Our target is a DUF1579 domain-containing protein from Lacipirellula.

Target sequence: MRLYMIALTAFALMGARTLVRAQEMPELPKPQQEHKWLEQLVGDWEAQIEAQMGPGQPPLKAKATQSSTMLGDRWLVATSDGEMMGQPMTSVLTIGFDPAKEKYVGTFIASCGNELWTYEGQVSTDGKKLVLDTEGPNMMAPGSTAKYRETIEVKDKDHYHFTSSIEGPDGKMVQFMTAEYTRKK

Starting minibinder sequence: MLKLELKDNKGTLTLSSGKKVIVEKEGEEDLVFWFTVKSAETGKPLALIIVDAKTNMQMVMIFNNRDGLTDKDLIEIIDAIKEWIKEELQ

Computed backbone of the complex, before any changes:
């Protein structure tokens, strides 16, 4: 919205100064290194997903595919198609970086629910792990909300590891889902 | 409270919403029990419910669409499951 106001003002002044107009128009800031970090997640991926059923239990296993692209060199948009217990599930994950907040930001929506998940997070100091925090419906206590933490750890150009955890009543995080992503050719 | 009765690890509940569900015990280990919940009408999976009887805590994963389980539906099912577990451990 503010960019439109700036552009409109510059455009009106440009109409009065035809030879110097383009140099004086404000340009959008270029993407930062934090935006560029997301580019390593771009591509087509296969996911092997495991959901924890409890201590000592075999995990519930699922598979998905993911296609990820960059919007405007600023936003990762990851569309996933998979199934759980024979039911098709699709989702869209977005991740960007907000320079004003100095944080990664994102959203998640899925075909199986009505919740708009919103994330804030950071990349680790070694540059390999994105940690995203959110809050939403409590899978441990329906009718309440809980804090969730998701991690995306880049292993190499063709592999990344995903985890999801929920804050339990004692304040400790309980991991309930992992996924191994392998780049498709 | 609805009463869950399992025969061959499977039982039916009619929820206060009017929905009918099939609750199936999928397993147990170290006082942790897990159940699937399916629509009795369509056979579609609606939820996976894990109960740790040591802590009386649960974990719920929802697989529904617009005709899925509400929070009230889930609480009714969870309560029935916990009562069933309590009776089994006596």
């Amino acid at each position: 919205m503010r960019l439109y106001m700036i552009a409109l003002t510059a455009f009106a002044l440009m109409g009065a100064r035809t030879l110097v107009r383009a140099q004086e128009m404000p340009e959008l800031p270029k993407p930062q290194q934090e935006h560029k970090w997301l580019e390593q997640l771009v591509g087509d991926w296969e996911a092997q997903i495991e959901a924890q059923m409890g201590p000592g239990q075999p995990p519930l296993k699922a598979k998905a595919t993911q296609s990820s692209t960059m919007l405007g060199d600023r936003w990762l948009v990851a569309t996933s198609d998979g199934e759980m217990m024979g039911q098709p599930m699709t989702s869209v994950l977005t991740i960007g970086f907000d320079p004003a907040k100095e944080k990664y930001v994102g959203t998640f929506i899925a075909s199986c629910g009505n919740e708009l998940w919103t994330y804030e997070g950071q990349v680790s100091t070694d540059g390999k792990k994105l940690v995203l925090d959110t809050e939403g419906p409590n899978m441990m206590a329906p009718g309440s909300t809980a804090k969730y933490r998701e991690t995306i750890e880049v292993k190499d150009k063709d592999h990344y590891h995903f985890t999801s955890s929920i804050e339990g009543p004692d304040g400790k995080m309980v991991q309930f889902m992992t996924a191994e992503y392998t780049r498709k050719k | 409270m609805l009463k869950l009765e399992l025969k061959d690890n499977k039982g039916t509940l009619t929820l206060s919403s009017g929905k009918k569900v099939i609750v199936e015990k999928e397993g147990e280990e170290d006082l942790v029990f897990w159940f699937t919940v399916k629509s009795a009408e369509t056979g579609k999976p609606l939820a996976l419910i894990i109960v740790d009887a040591k802590t009386n805590m649960q974990m719920v994963m929802i697989f529904n669409n617009r005709d899925g389980l509400t929070d009230k539906d889930l609480i009714e099912i969870i309560d029935a499951i916990k009562e069933w577990i309590k009776e089994e451990l006596q």

The structures and binding effects that follow are computed, and only experiments could confirm them.

We begin by changing binder Glu29 to Asp and Ile78 to Val, which is predicted to destabilize the complex. In the parent, loop residue Glu29 only grazes target Gln57, while helical Ile78 rests on target Pro142. The mutant has no reliable pose, so we can't tell which shortened side chain matters. We keep the parent.

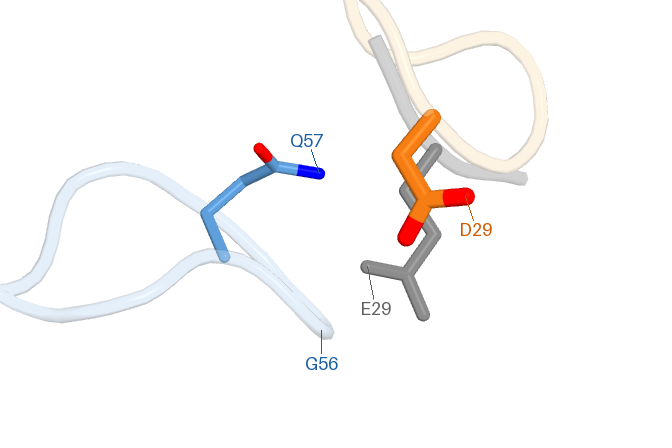
Binder Glu29 to Asp near target Gly56 and Gln57, with the old side chain gray, the new one orange and the target blue. These views use one predicted model apiece and draw its polar contacts as dashes; the description keeps to bonds found in a majority of the models.

Next come Val32 to Ala and Trp34 to Met in the binder's third strand. Together they are predicted to stabilize the complex greatly. Val32 only brushed target Met53 and Gln57, whereas Ala32 makes a backbone hydrogen bond to Gln57. Position 34 shifts from Met53 to Gln57. Binder Met59 and Met61 now reach Met53, and binder Asn64 hydrogen-bonds to target Gln87. Less bulk may let this target loop settle closer, though neither mutation can be credited alone. This becomes the parent.

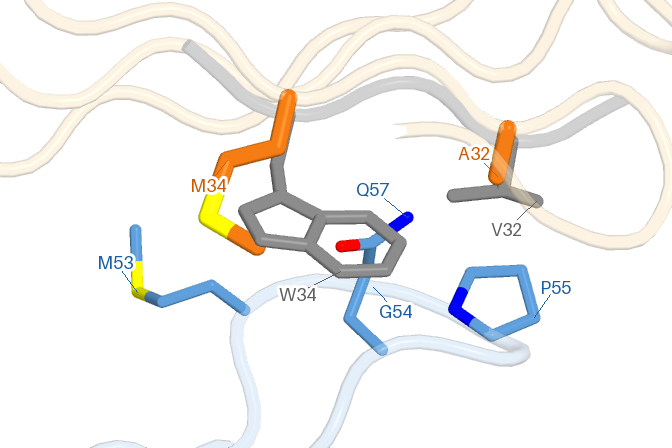
Binder Val32 to Ala and Trp34 to Met, with target Met53, Gly54, Pro55 and Gln57.

In the binder's helix, Asp71 to Asn is predicted to destabilize the complex severely. Asp71 lies against target Pro142 and Gly143, and with Asn no dependable pose emerges. Since the two are nearly the same shape, the carboxylate probably matters. Asp stays.

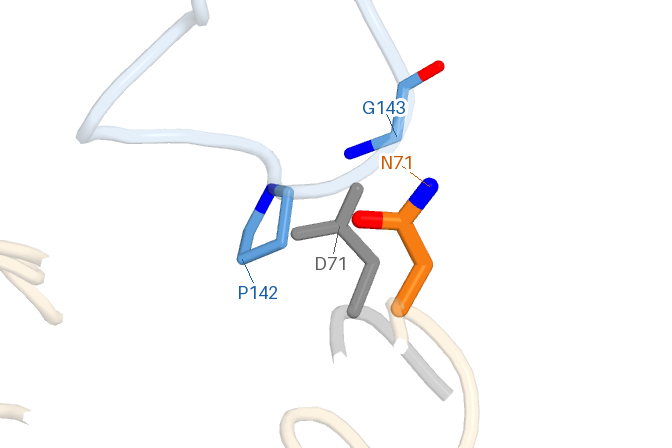
Binder Asp71 to Asn beside target Pro142 and Gly143.

Two binder loop mutations, Glu28 to Pro and Phe63 to Met, give a predicted stabilization. Glu28 scarcely reached target Gln57, but Pro28 forms a backbone hydrogen bond to it, perhaps by stiffening the loop. Met63 sits against target Met84 and Met85, as Phe did. Elsewhere, binder Leu31 meets target Pro55, Met34 reaches target Met53, and Asp71 hydrogen-bonds to the backbone of target Gly143. Binder Met59 leaves Met53, and Asn64 loses its bond to target Gln87. We carry both mutations forward.

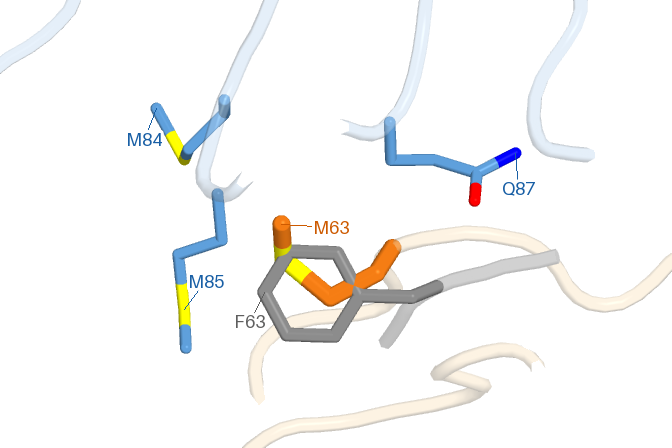
Binder Phe63 to Met, with target Met84, Met85 and Gln87.

What about binder Leu31 to Lys? Predicted stability is essentially unchanged. Both loop residues lean on target Pro55, so the hydrocarbon stretch of lysine can apparently stand in for leucine. We retain Leu.

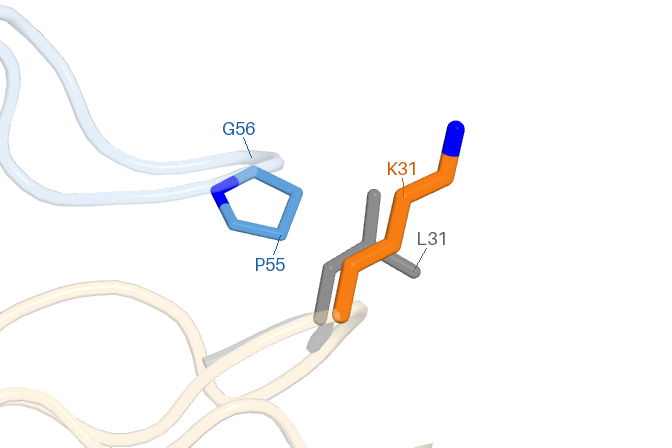
Binder Leu31 to Lys near target Pro55 and Gly56.

Changing binder Pro28 to Ser along with Asn64 to Ser is predicted to destabilize the complex. Position 28 loses its backbone bond to target Gln57, and binder Leu31 comes off target Pro55. Asn64 only skimmed target Gln87 and Cys112, and Ser64 still skims Cys112. A looser loop around position 28 is the likelier explanation, but the pair doesn't prove it. The parent stands.

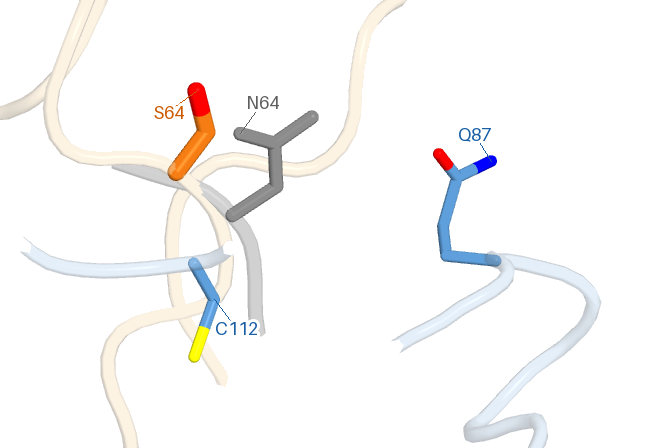
Binder Asn64 to Ser, with target Gln87 and Cys112.

Destabilization is also predicted for Met57 to Val, in the binder's fifth strand. Met57 reaches target Pro169, while the shorter Val sits on target Met140. Binder Gln58 gives up its packing and hydrogen bond with Met140 and turns to target Gly54 and Pro55, and binder Pro28 picks up target Pro58. The new contacts seem a poor trade for that anchor, so Met stays.

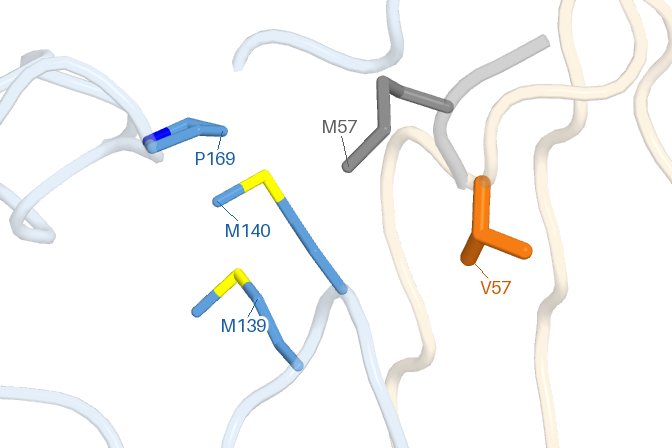
Binder Met57 to Val, with target Met139, Met140 and Pro169.

In the binder's fourth strand, Ile50 to Thr is predicted to stabilize the complex. Both side chains lie against target Met53, so the contacts don't explain the gain. Threonine keeps the branching that suits a strand while being smaller and more polar, which may fit better here. This mutant is our new parent.

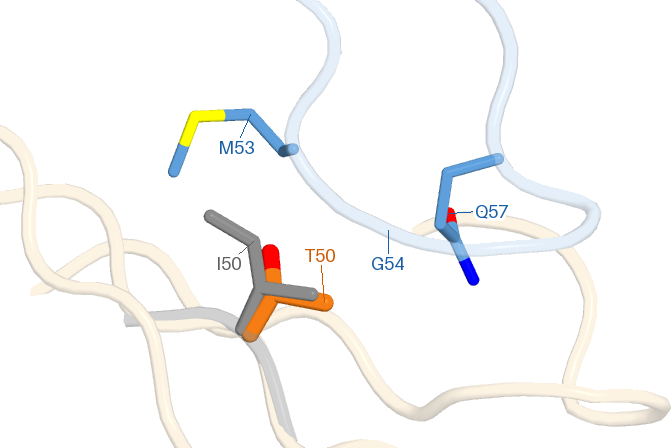
Binder Ile50 to Thr, with target Met53, Gly54 and Gln57.

With binder Gln58 to Glu and Asn65 to Asp, we see a large predicted destabilization. In the parent, Gln58 packs against target Met140 and hydrogen-bonds to its backbone, while loop residue Asn65 pairs backbone to backbone with target Cys112. The mutant finds no convincing pose. Each mutation replaces an amide with a negative charge that may be costly near the target's backbone, and either could be responsible. We take neither.

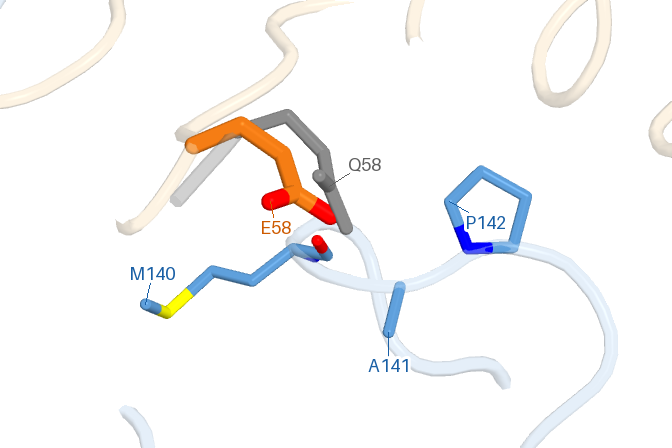
Binder Gln58 to Glu, with target Met140, Ala141 and Pro142.

Binder Lys38 to Arg, in the third strand, leaves predicted stability about where it was. Lys has no lasting contact with the target, and Arg only grazes target Met85. This position seems peripheral, and we keep Lys.

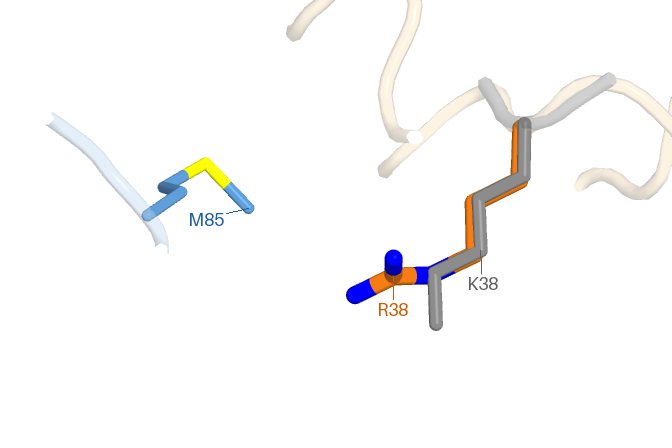
Binder Lys38 to Arg near target Met85.

Now we pair binder Thr50 to Met with Gln58 to Lys, and the complex is predicted to be strongly destabilized. Met50 still touches target Met53. Lys58 still touches target Met140, but the hydrogen bond is gone. Binder Met57 picks up target Pro55, while Pro28 loses its bond to target Gln57 and Leu31 leaves target Pro55 and Gly56. Added bulk at 50 or the lost amide at 58 could be the cause. Both mutations are dropped.

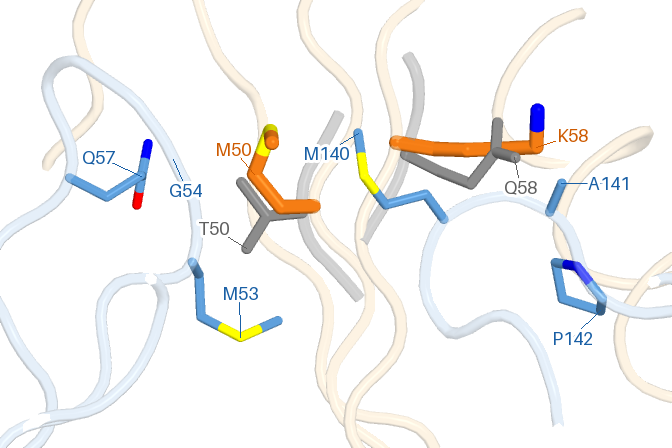
Binder Thr50 to Met and Gln58 to Lys, with target Met53, Gln57 and Met140.

Enlarging binder Leu48 to Phe, in the fourth strand, is predicted to destabilize the complex. Leu contacts target Met53, and Phe adds target Leu60 and Met85. So wider contact need not help. The rigid ring may crowd this patch, though the contacts alone don't show why. Leu remains.

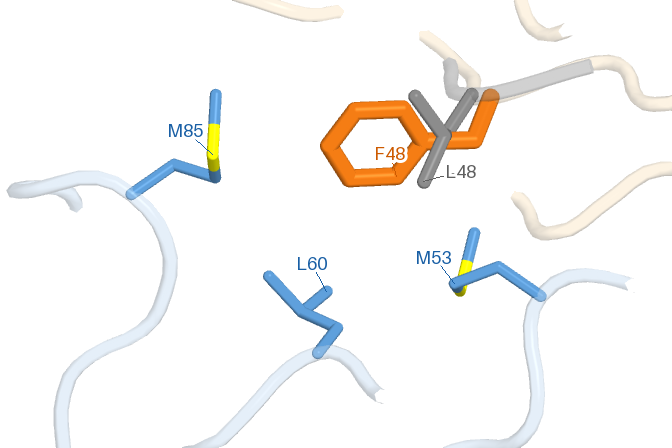
Binder Leu48 to Phe, with target Met53, Leu60 and Met85.

Binder Phe33 to Leu with Met63 to His brings a steep predicted destabilization. Strand position 33 hardly reaches target Gln57 either way. His63 keeps target Met84 and Met85 and adds Gln87, and binder Pro45 gains Met85. But binder Pro28 loses its bond to Gln57, and Leu31 leaves target Gly56. Polar histidine may suit the methionines poorly, or Phe33 may support the nearby binder loop. We stay with the parent.

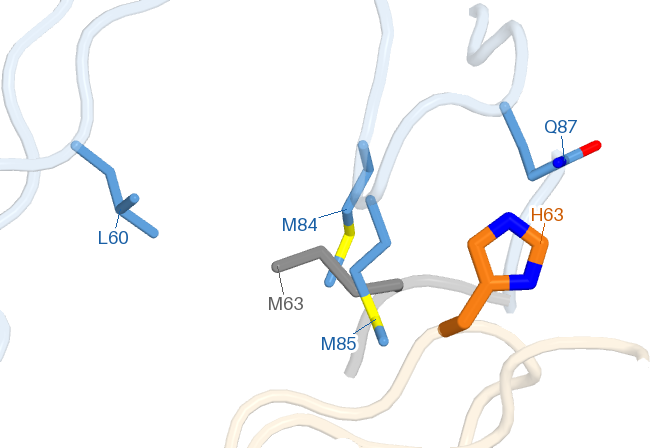
Binder Met63 to His, with target Leu60, Met84, Met85 and Gln87.

Returning to the binder's helix, Asp71 to Met is predicted to destabilize the complex sharply. Met still lies against target Pro142 and Gly143, yet binder Leu74 and Ile75 lose Pro142, and Asn65 loses its backbone bond with target Cys112. Taken with the Asn result, this suggests that a short, negatively charged side chain helps seat the helix. We keep Asp.

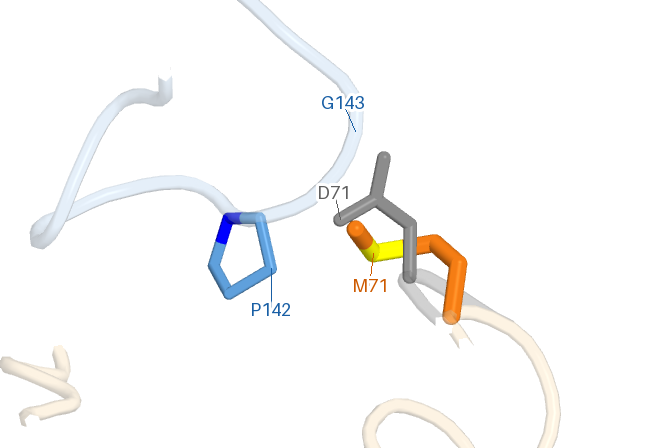
Binder Asp71 to Met beside target Pro142 and Gly143.

For binder Val60 to Glu with Asn64 to Arg, the prediction is a major destabilization. Val60, in the fifth strand, makes a backbone hydrogen bond with the backbone of target Met139 and rests on Pro142. Asn64 is only marginally in contact with target Gln87 and Cys112. The mutant has no trustworthy pose. Burying a charge at 60 is a plausible cause, though Arg64 may contribute. The parent is retained.

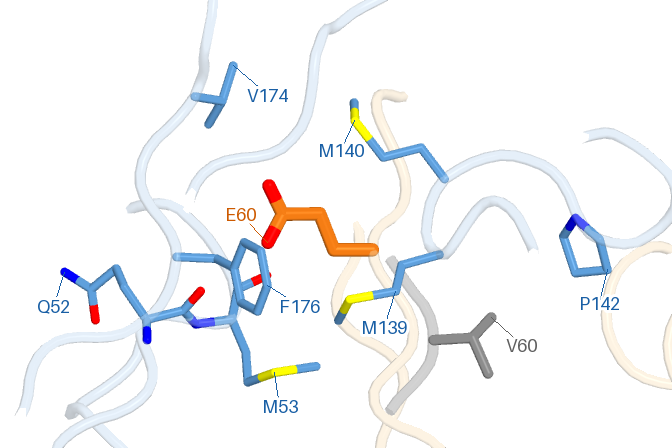
Binder Val60 to Glu, laid onto the parent's pose, with target Met53, Met139, Met140, Pro142 and Phe176.

The best design, then, carries Glu28 to Pro, Val32 to Ala, Trp34 to Met, Ile50 to Thr and Phe63 to Met. Its interface is modelled with confidence, and its complex is predicted to be far more stable than the starting one.

Final minibinder sequence: MLKLELKDNKGTLTLSSGKKVIVEKEGPEDLAFMFTVKSAETGKPLALITVDAKTNMQMVMIMNNRDGLTDKDLIEIIDAIKEWIKEELQ

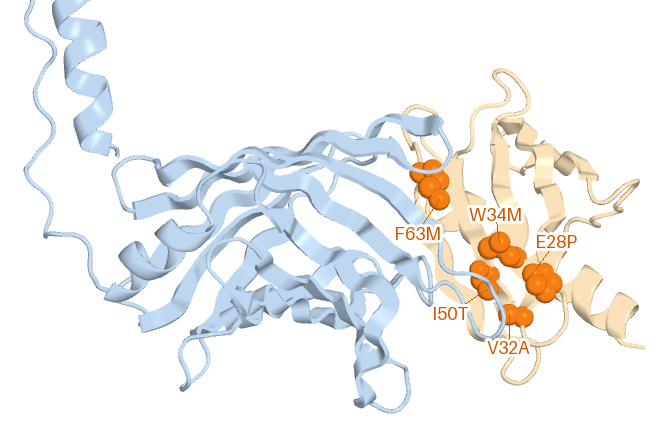
The whole final complex, with the target pale blue, the binder pale orange and side chains that differ from the start as orange spheres.

So what does this target want? The predictions favor nonpolar packing on its methionines and prolines, secured by hydrogen bonds involving backbone. In the binder's fifth strand, that means long Met57, the amide of Gln58 at target Met140, Met59 against target Met139, Met140 and Phe176, and nonpolar Val60 paired with Met139. Binder Asn65 adds a backbone bond to target Cys112. The helix covers target Pro142 with acidic Asp71 and hydrophobic Leu74, Ile75 and Ile78.

Along the target stretch from Met53 to Pro58, the predictions favor compact or flexible binder residues: Pro28 and Ala32 bonding to Gln57, with Met34, Leu48, Thr50 and Met61 packing nearby. Binder Met63 suits target Met84 and Met85, and positions 31 and 38 tolerate the swaps tried.

The predictions argue against neutralizing binder Asp71, shortening Met57 or placing an aromatic ring at 48. More tentatively, since these came only in pairs, they argue against charges at binder positions 58, 60 and 65, histidine at 63, and replacing Pro28.